# Recognizing an exposed β-sheet on riboflavin kinase

An exposed β-sheet is a difficult surface to bind. It offers little enclosure, and its aromatic and aliphatic side chains lie among polar groups that are already well served by water. A partner has to cover the nonpolar surface while compensating for the water it strips from the rest. Here an 86-residue helical minibinder meets such a site on riboflavin kinase from Bacilli. All structures are computer models, and all binding effects are predicted from them rather than measured.

Target sequence: MNALRQYVDHFIVGQVEKGKQLGRTIGFPTANLNIANNVFLESGVYGVYVYYQSKKYLGMMNVGNRPSFNDGNHQTIEVHIIDFNEYIYDEILTVEIMFYIRKEKKFNQLQDLISQLKADKFYARKQFHLLK

Starting binder: NPQLMRLTRDYTRLFQKFRDGEDFGPDDYRGIIRGSQERIAELRALARAVRKTDANLYRNARIVIDALQNLIKAARAKLAALLAAQ

The predicted pose of the binder on its target:
Amino acid sequence: MNALRQYVDHFIVGQVEKGKQLGRTIGFPTANLNIANNVFLESGVYGVYVYYQSKKYLGMMNVGNRPSFNDGNHQTIEVHIIDFNEYIYDEILTVEIMFYIRKEKKFNQLQDLISQLKADKFYARKQFHLLK
Amino acid sequence: NPQLMRLTRDYTRLFQKFRDGEDFGPDDYRGIIRGSQERIAELRALARAVRKTDANLYRNARIVIDALQNLIKAARAKLAALLAAQ
């Protein structure tokens, strides 16, 4: 069955966190989001549409878990907007989840992370092209 | 929180209507603007009620308010462009 149908109309609305360094030095700047609506999402990497200032962008979203000793799991939401280089601190993004890419991976070396992000981006562009 | 969940869903429905609109006239954009303003009023009341008692709920209500304000801005721009073309 096509898992994409479960996520096609799933939206996240969130505010870009102030002051965080994005992954700009490795070519994958990301926006950490404070989300208004908790969604049940499996941890992993997703292909998304990102809506900002009435424009639609392609993106990749990482859903992670940040353990807390006091209150259990906290999901982290990080979005990379493809072909985008503006600083958008405190701005609101609306994110539409389109497809799942992969599970989270741990990387011992930075170069392995960069290679995986390049592969994720290539896969996402291909999948978005097929959705047209 | 059920009220915030409903109001957030109302935002996404208004956003989808705006995004997917075909052959929209001025009244379609005016409807999105009014519907968004109504939800902002409800969210402001919710935010006031929880400001001192639930910091996360307050923040989340403010995020949805800001999203609705952005939608109003976008809908007003479309409305203005339509009226200028007449």

The binder's helix 1 lies across target strand residues F11, V13, Y51, T94 and E96. Its helix 3 covers the adjoining surface, including target V13 to Q15, N34, A36 and I92. Each variant makes one swap in the parent, the best design so far, and is compared with it.

## The aromatic patch and the acidic margin

F15H, in helix 1, is predicted to be damaging. The parent's phenylalanine rests against target F11, Y51 and T94, whereas histidine keeps only the F11 contact, and the binder shifts. A smaller, more polar ring probably covers this largely aromatic patch less well. The binder keeps F15.

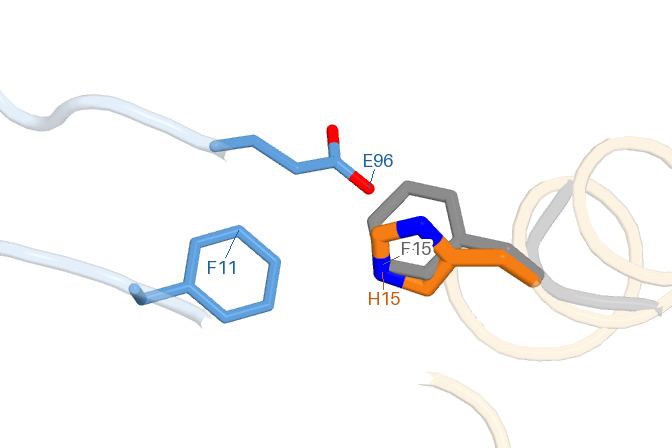
F15H near target F11 and E96, with the old binder laid onto the new pose; in close-ups the old side chain is gray, the new one orange and target residues blue. Dashes in these pictures mark polar contacts in a single prediction; some don't hold up in repeat predictions, and the text doesn't count them.

On helix 3, the prediction for D66R is strongly advantageous. Both side chains lie against target I92, but arginine also donates a hydrogen bond to the backbone of target D90, and the pose changes. Because target D90 and E91 are acidic, the gain could reflect the removal of a repelling negative charge as well as the new bond. This variant becomes the parent.

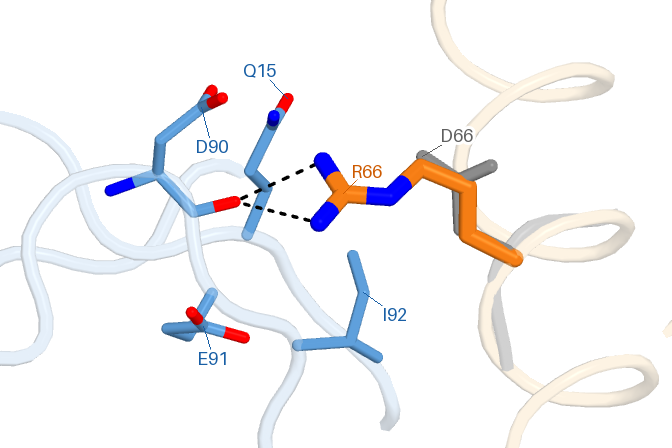
D66R beside target Q15, D90, E91 and I92.

## Along the face of helix 3

A67S adds just a hydroxyl group, yet is predicted to be severely damaging. Alanine and serine both only graze target V13 and I92, so the contacts do not explain the size of the loss. One possibility is that the hydroxyl gives up water beside these nonpolar side chains without finding another partner.

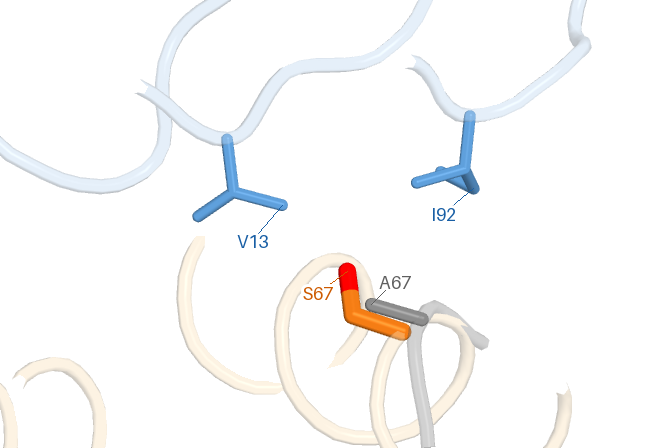
A67S with target V13 and I92.

Farther along the helix, A74P is predicted to be advantageous. Proline, like alanine, makes only glancing contact with S54 in a target loop. It usually strains or bends a helix, so an effect on the binder's shape is conceivable, but no new interaction accounts for the gain. P74 is carried forward with R66.

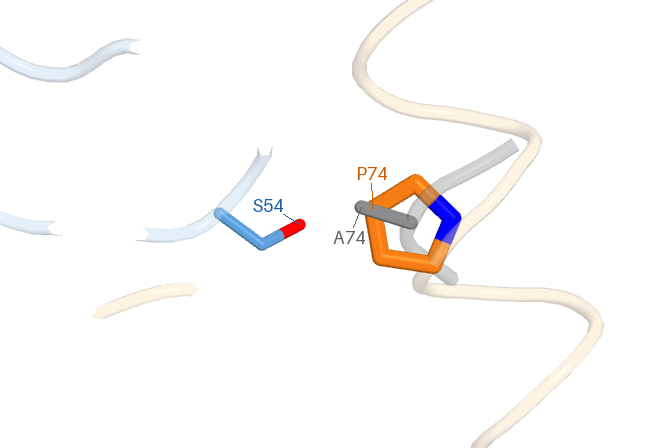
A74P next to target S54.

Exchanging one isomer for another, I63L is predicted to be damaging. The binder's isoleucine spans target V13, G14, Q15, N34 and A36. Leucine keeps most of this footprint but trades target N34 for I92. Since the two are similar in size and hydrophobicity, the preference probably comes from shape, with a branch close to the backbone fitting better.

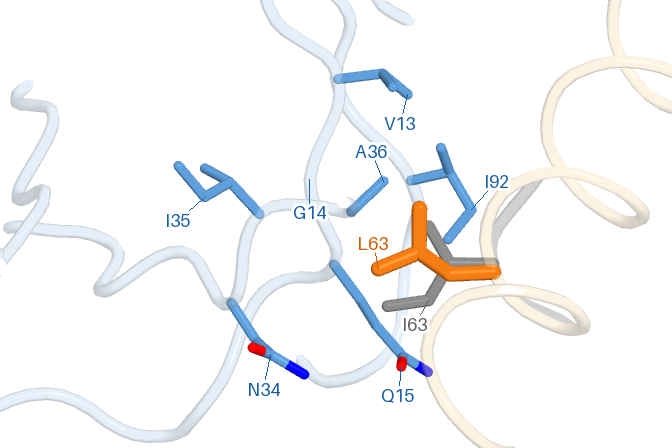
I63L among target V13, G14, Q15, N34, I35, A36 and I92.

The swap R66T is also predicted to be damaging. Threonine still meets target I92, as binder I63 now does too, but the hydrogen bond to the target's D90 backbone is gone. The swap changes charge, length and branching at once, so the loss cannot be assigned to that bond alone. The parent retains arginine.

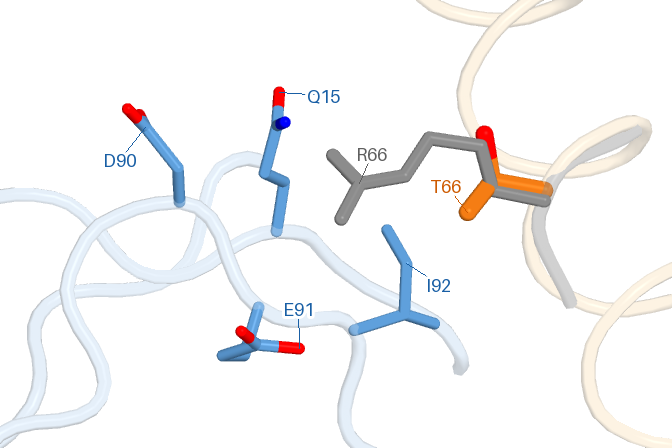
R66T with target Q15, D90, E91 and I92.

## The aromatic patch and the periphery

Back on helix 1, F15L is predicted to be highly damaging. The parent's ring bridges target F11, Y51 and T94, while the leucine variant cannot be placed reliably on the target at all. Its contacts are therefore unknown, but the result suggests that hydrophobicity is not enough and that the patch favors a broad, flat ring.

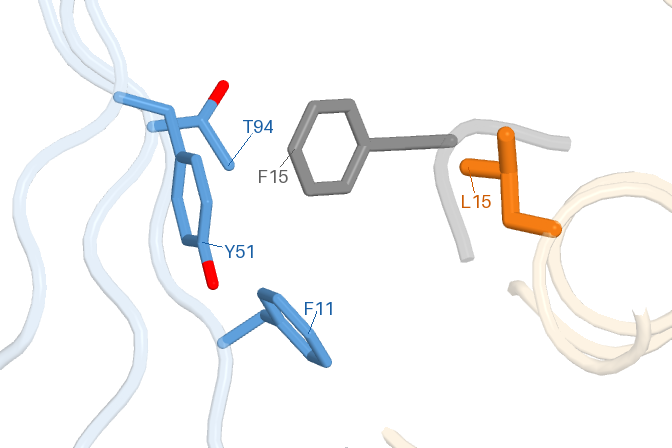
F15L laid onto the earlier design's pose, near target F11, Y51 and T94.

F15Y preserves that ring, but it too is predicted to be strongly damaging. Tyrosine stays against target Y51 and loses F11 and T94. Its hydroxyl needs both room and a polar partner, which may pull the ring out of position. Together with histidine and leucine, it points to a preference for a side chain that is both aromatic and nonpolar.

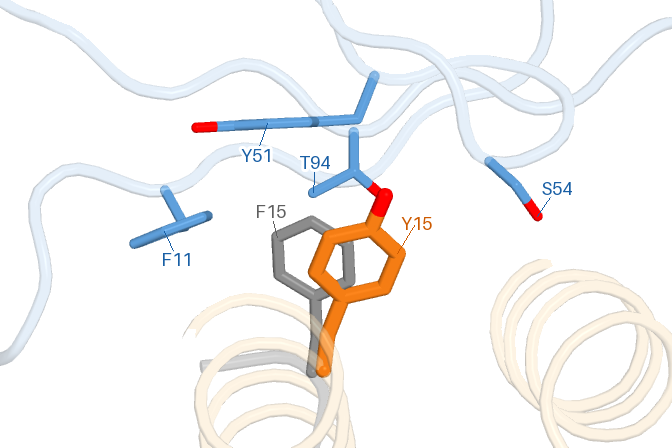
F15Y beside target F11, Y51, S54 and T94.

For P74V, in helix 3, the predicted effect is severely damaging. Valine brushes target S54 as lightly as proline does, although the binder settles differently. Direct contacts offer no explanation. That proline outranks both alanine and valine is consistent with an influence on backbone geometry.

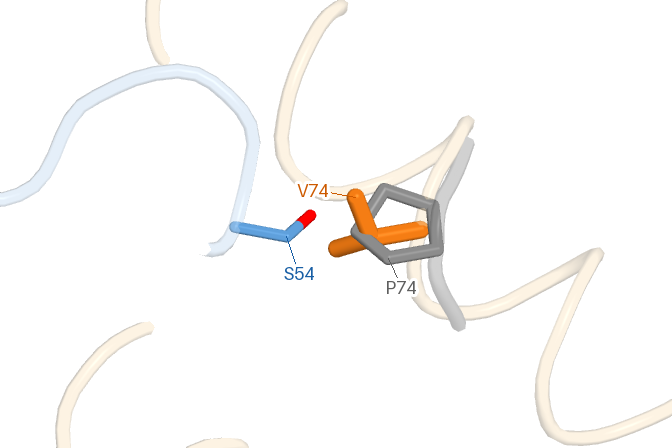
P74V next to target S54.

Near the beginning of helix 1, M5I is predicted to be strongly damaging. Methionine has no persistent partner on the target, whereas isoleucine reaches target L130 in an altered pose. The added contact may come at the expense of the fit elsewhere, or the β-branched side chain may suit the helix less well. M5 stays.

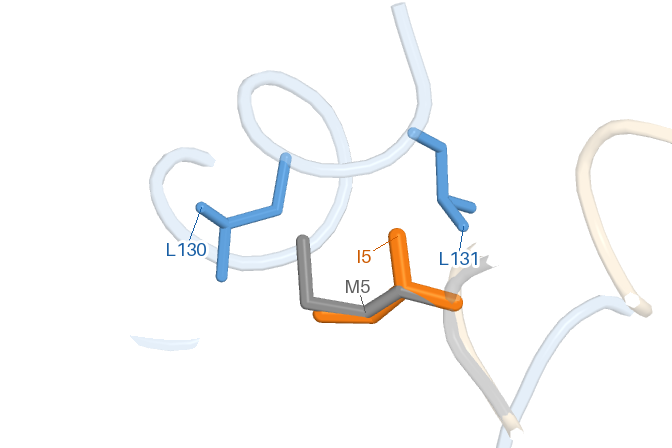
M5I near target L130 and L131, with the old binder laid onto the new pose.

## Polar side chains around the central contacts

R59V, in helix 3, is predicted to be severely damaging. The parent's arginine lies along target N34; with valine, the model finds no dependable arrangement of the complex. A long, flexible side chain with a polar tip plausibly suits this polar edge better than a short hydrocarbon branch.

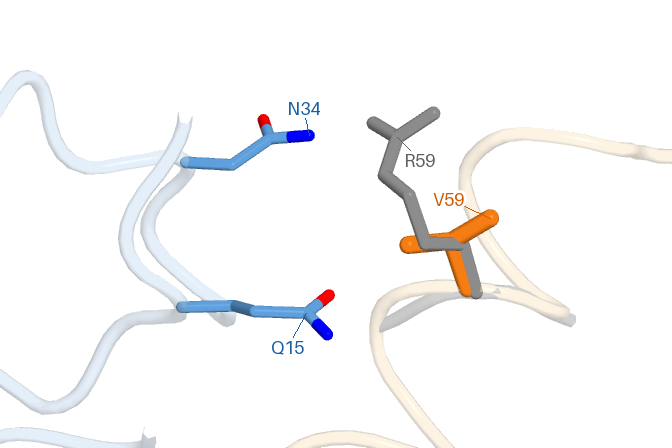
R59V laid onto the earlier design's pose, with target Q15 and N34.

At the same position, R59H likewise comes out as highly damaging in the prediction. Histidine loses the contact with target N34, finds no lasting replacement, and the binder moves. Polarity alone thus seems insufficient. Both replacements shorten the side chain and remove most or all of its charge, so reach and charge remain possible explanations.

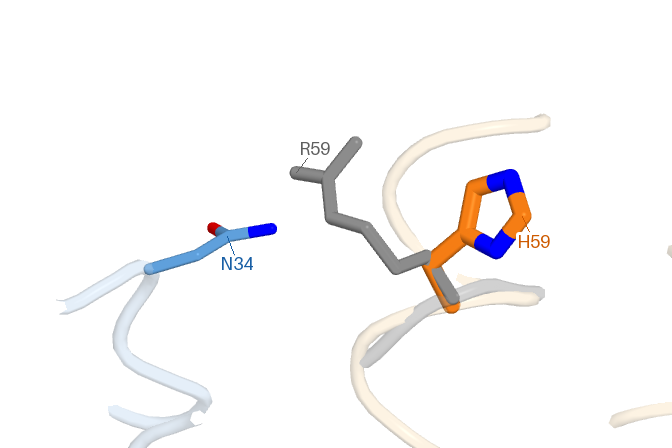
R59H beside target N34.

In helix 1, a strongly damaging effect is predicted for T12H. In the parent, threonine hydrogen-bonds to target D9 and sits against target F11, a pairing that suits its compact, partly polar side chain. The histidine variant yields no trustworthy placement. Its ring may be too bulky where the helix comes close to the sheet.

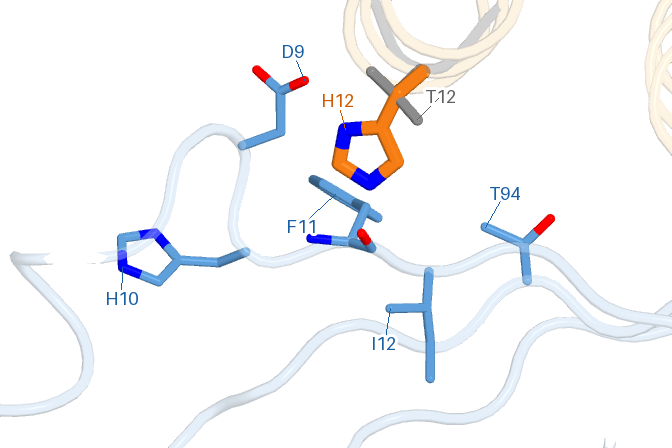
T12H laid onto the earlier design's pose, among target D9, H10, F11, I12 and T94.

One helical turn away, Q16I is predicted to be advantageous. Glutamine touches target F11, while isoleucine engages both F11 and Y7, and binder T12 gains a contact with target V8. Replacing an amide with hydrocarbon probably extends the nonpolar interface toward the target's neighboring helix. I16 joins R66 and P74 in the parent.

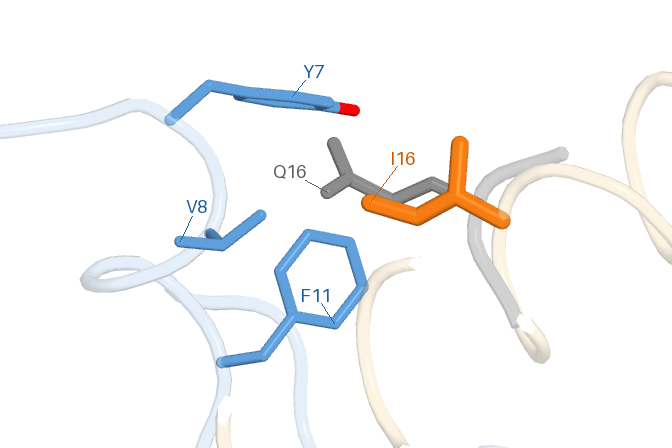
Q16I with target Y7, V8 and F11.

## The margin around target D90

In this parent, R66G is predicted to be tolerated, with essentially no change. Glycine gives up the hydrogen bond to the target's D90 backbone and scarcely reaches target I92. The arginine's contacts therefore appear dispensable here, which suggests that much of the benefit of D66R comes from removing aspartate from an acidic neighborhood. With no gain from glycine, R66 stays.

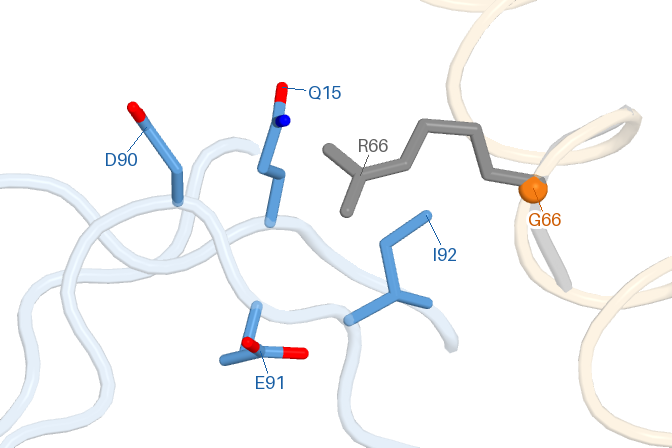
R66G near target Q15, D90, E91 and I92.

The prediction for R66H is also neutral, and the parent is unchanged. Histidine maintains contact with target I92 without the bond to D90. Since neither glycine nor histidine needs that bond, its absence is a poor explanation for the threonine result. Threonine's branched shape may matter, or the fact that its parent lacks I16; the contacts do not settle the question.

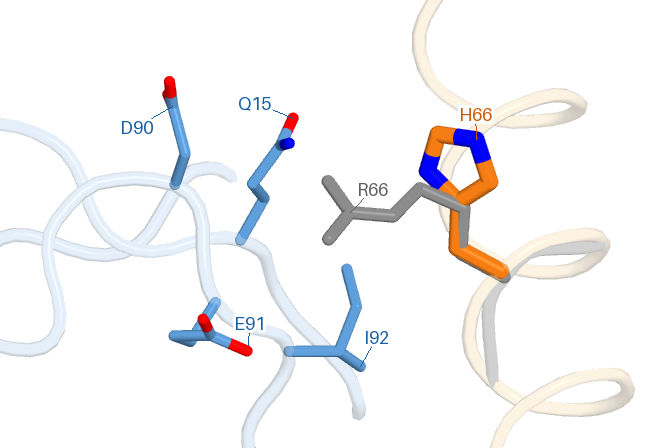
R66H near target Q15, D90, E91 and I92.

## Helix 1 across the strands and adjoining loop

Y11D is predicted to be severely damaging. The binder's tyrosine covers target V13 and hydrogen-bonds to target T94, whereas aspartate holds no stable contact. As the pose changes, binder R19 loses its hydrogen bond to target Y51, and binder I63 parts from target N34. These losses on both helices suggest that tyrosine helps seat the whole binder, a role that a short, charged side chain cannot fill.

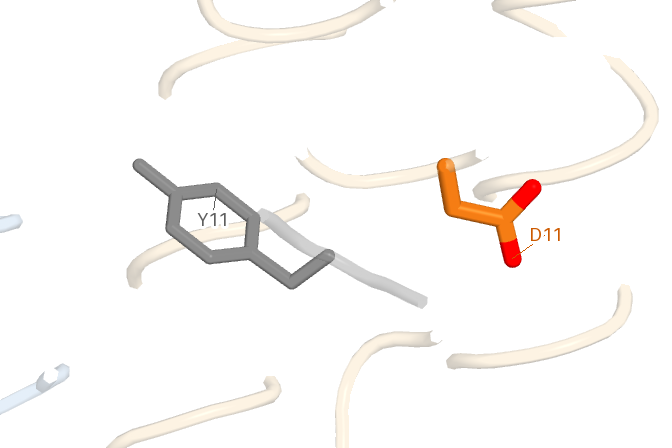
Y11D with the old binder laid onto the new pose and no target residue close enough to be drawn.

T8V is predicted to be tolerated, ranking about level with the parent. The binder's threonine touches target N37, and valine touches both A36 and N37 in the same loop. The two side chains have nearly the same shape, so the hydroxyl seems to contribute little. The swap is not carried forward.

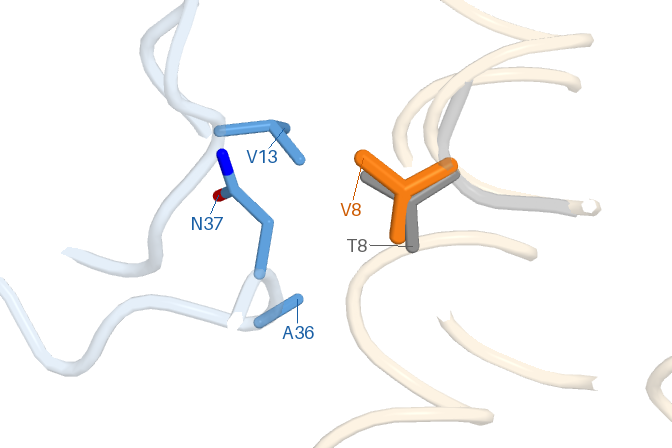
T8V beside target V13, A36 and N37.

## The interface as a whole

The best design combines D66R, A74P and Q16I, and its predicted binding is far better than that of the starting binder.

Final binder: NPQLMRLTRDYTRLFIKFRDGEDFGPDDYRGIIRGSQERIAELRALARAVRKTDANLYRNARIVIRALQNLIKPARAKLAALLAAQ

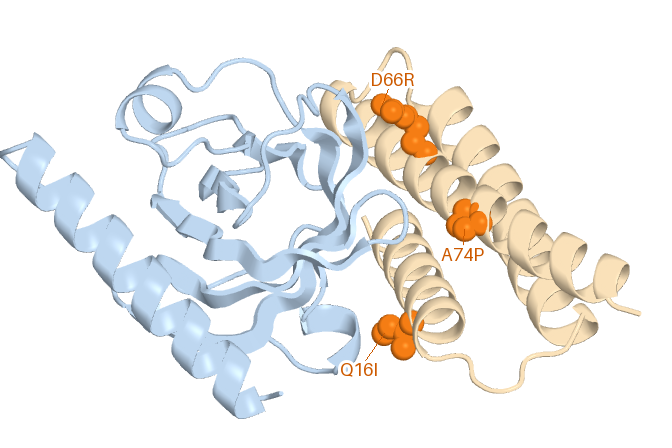
The whole final complex, with the target pale blue, the binder pale orange and the side chains that differ from the start shown as orange spheres.

The predictions favor a closely fitted, largely nonpolar center. On helix 1, this means phenylalanine at 15 against target F11, Y51 and T94, tyrosine at 11 to cover target V13 and bond to T94, and isoleucine at 16 against target Y7 and F11. Compact threonine suits binder position 12, while position 8 accepts threonine or valine. On helix 3, isoleucine is preferred at 63 and alanine at 67.

Around this center, the favored side chains are mostly long and polar. Binder R59 lies along target N34. In the final model, binder R19 forms a salt bridge with target E96 and binder R9 with target D9, although R9 also lies near the like charge of target R5; no swap tests either bridge. Binder position 66 accepts arginine, histidine or glycine, with aspartate and threonine disfavored. Proline at 74 and methionine at 5 are preferred over the alternatives tried, for reasons that direct contacts leave open.

The predictions argue against negative charge facing target D90 and E91, added polarity at binder positions 15 and 67, a bulky ring at 12, a shorter side chain at 59, and loss of the aromatic ring at 11 or 15. Near the center of this site, they favor exact shape over general chemical resemblance.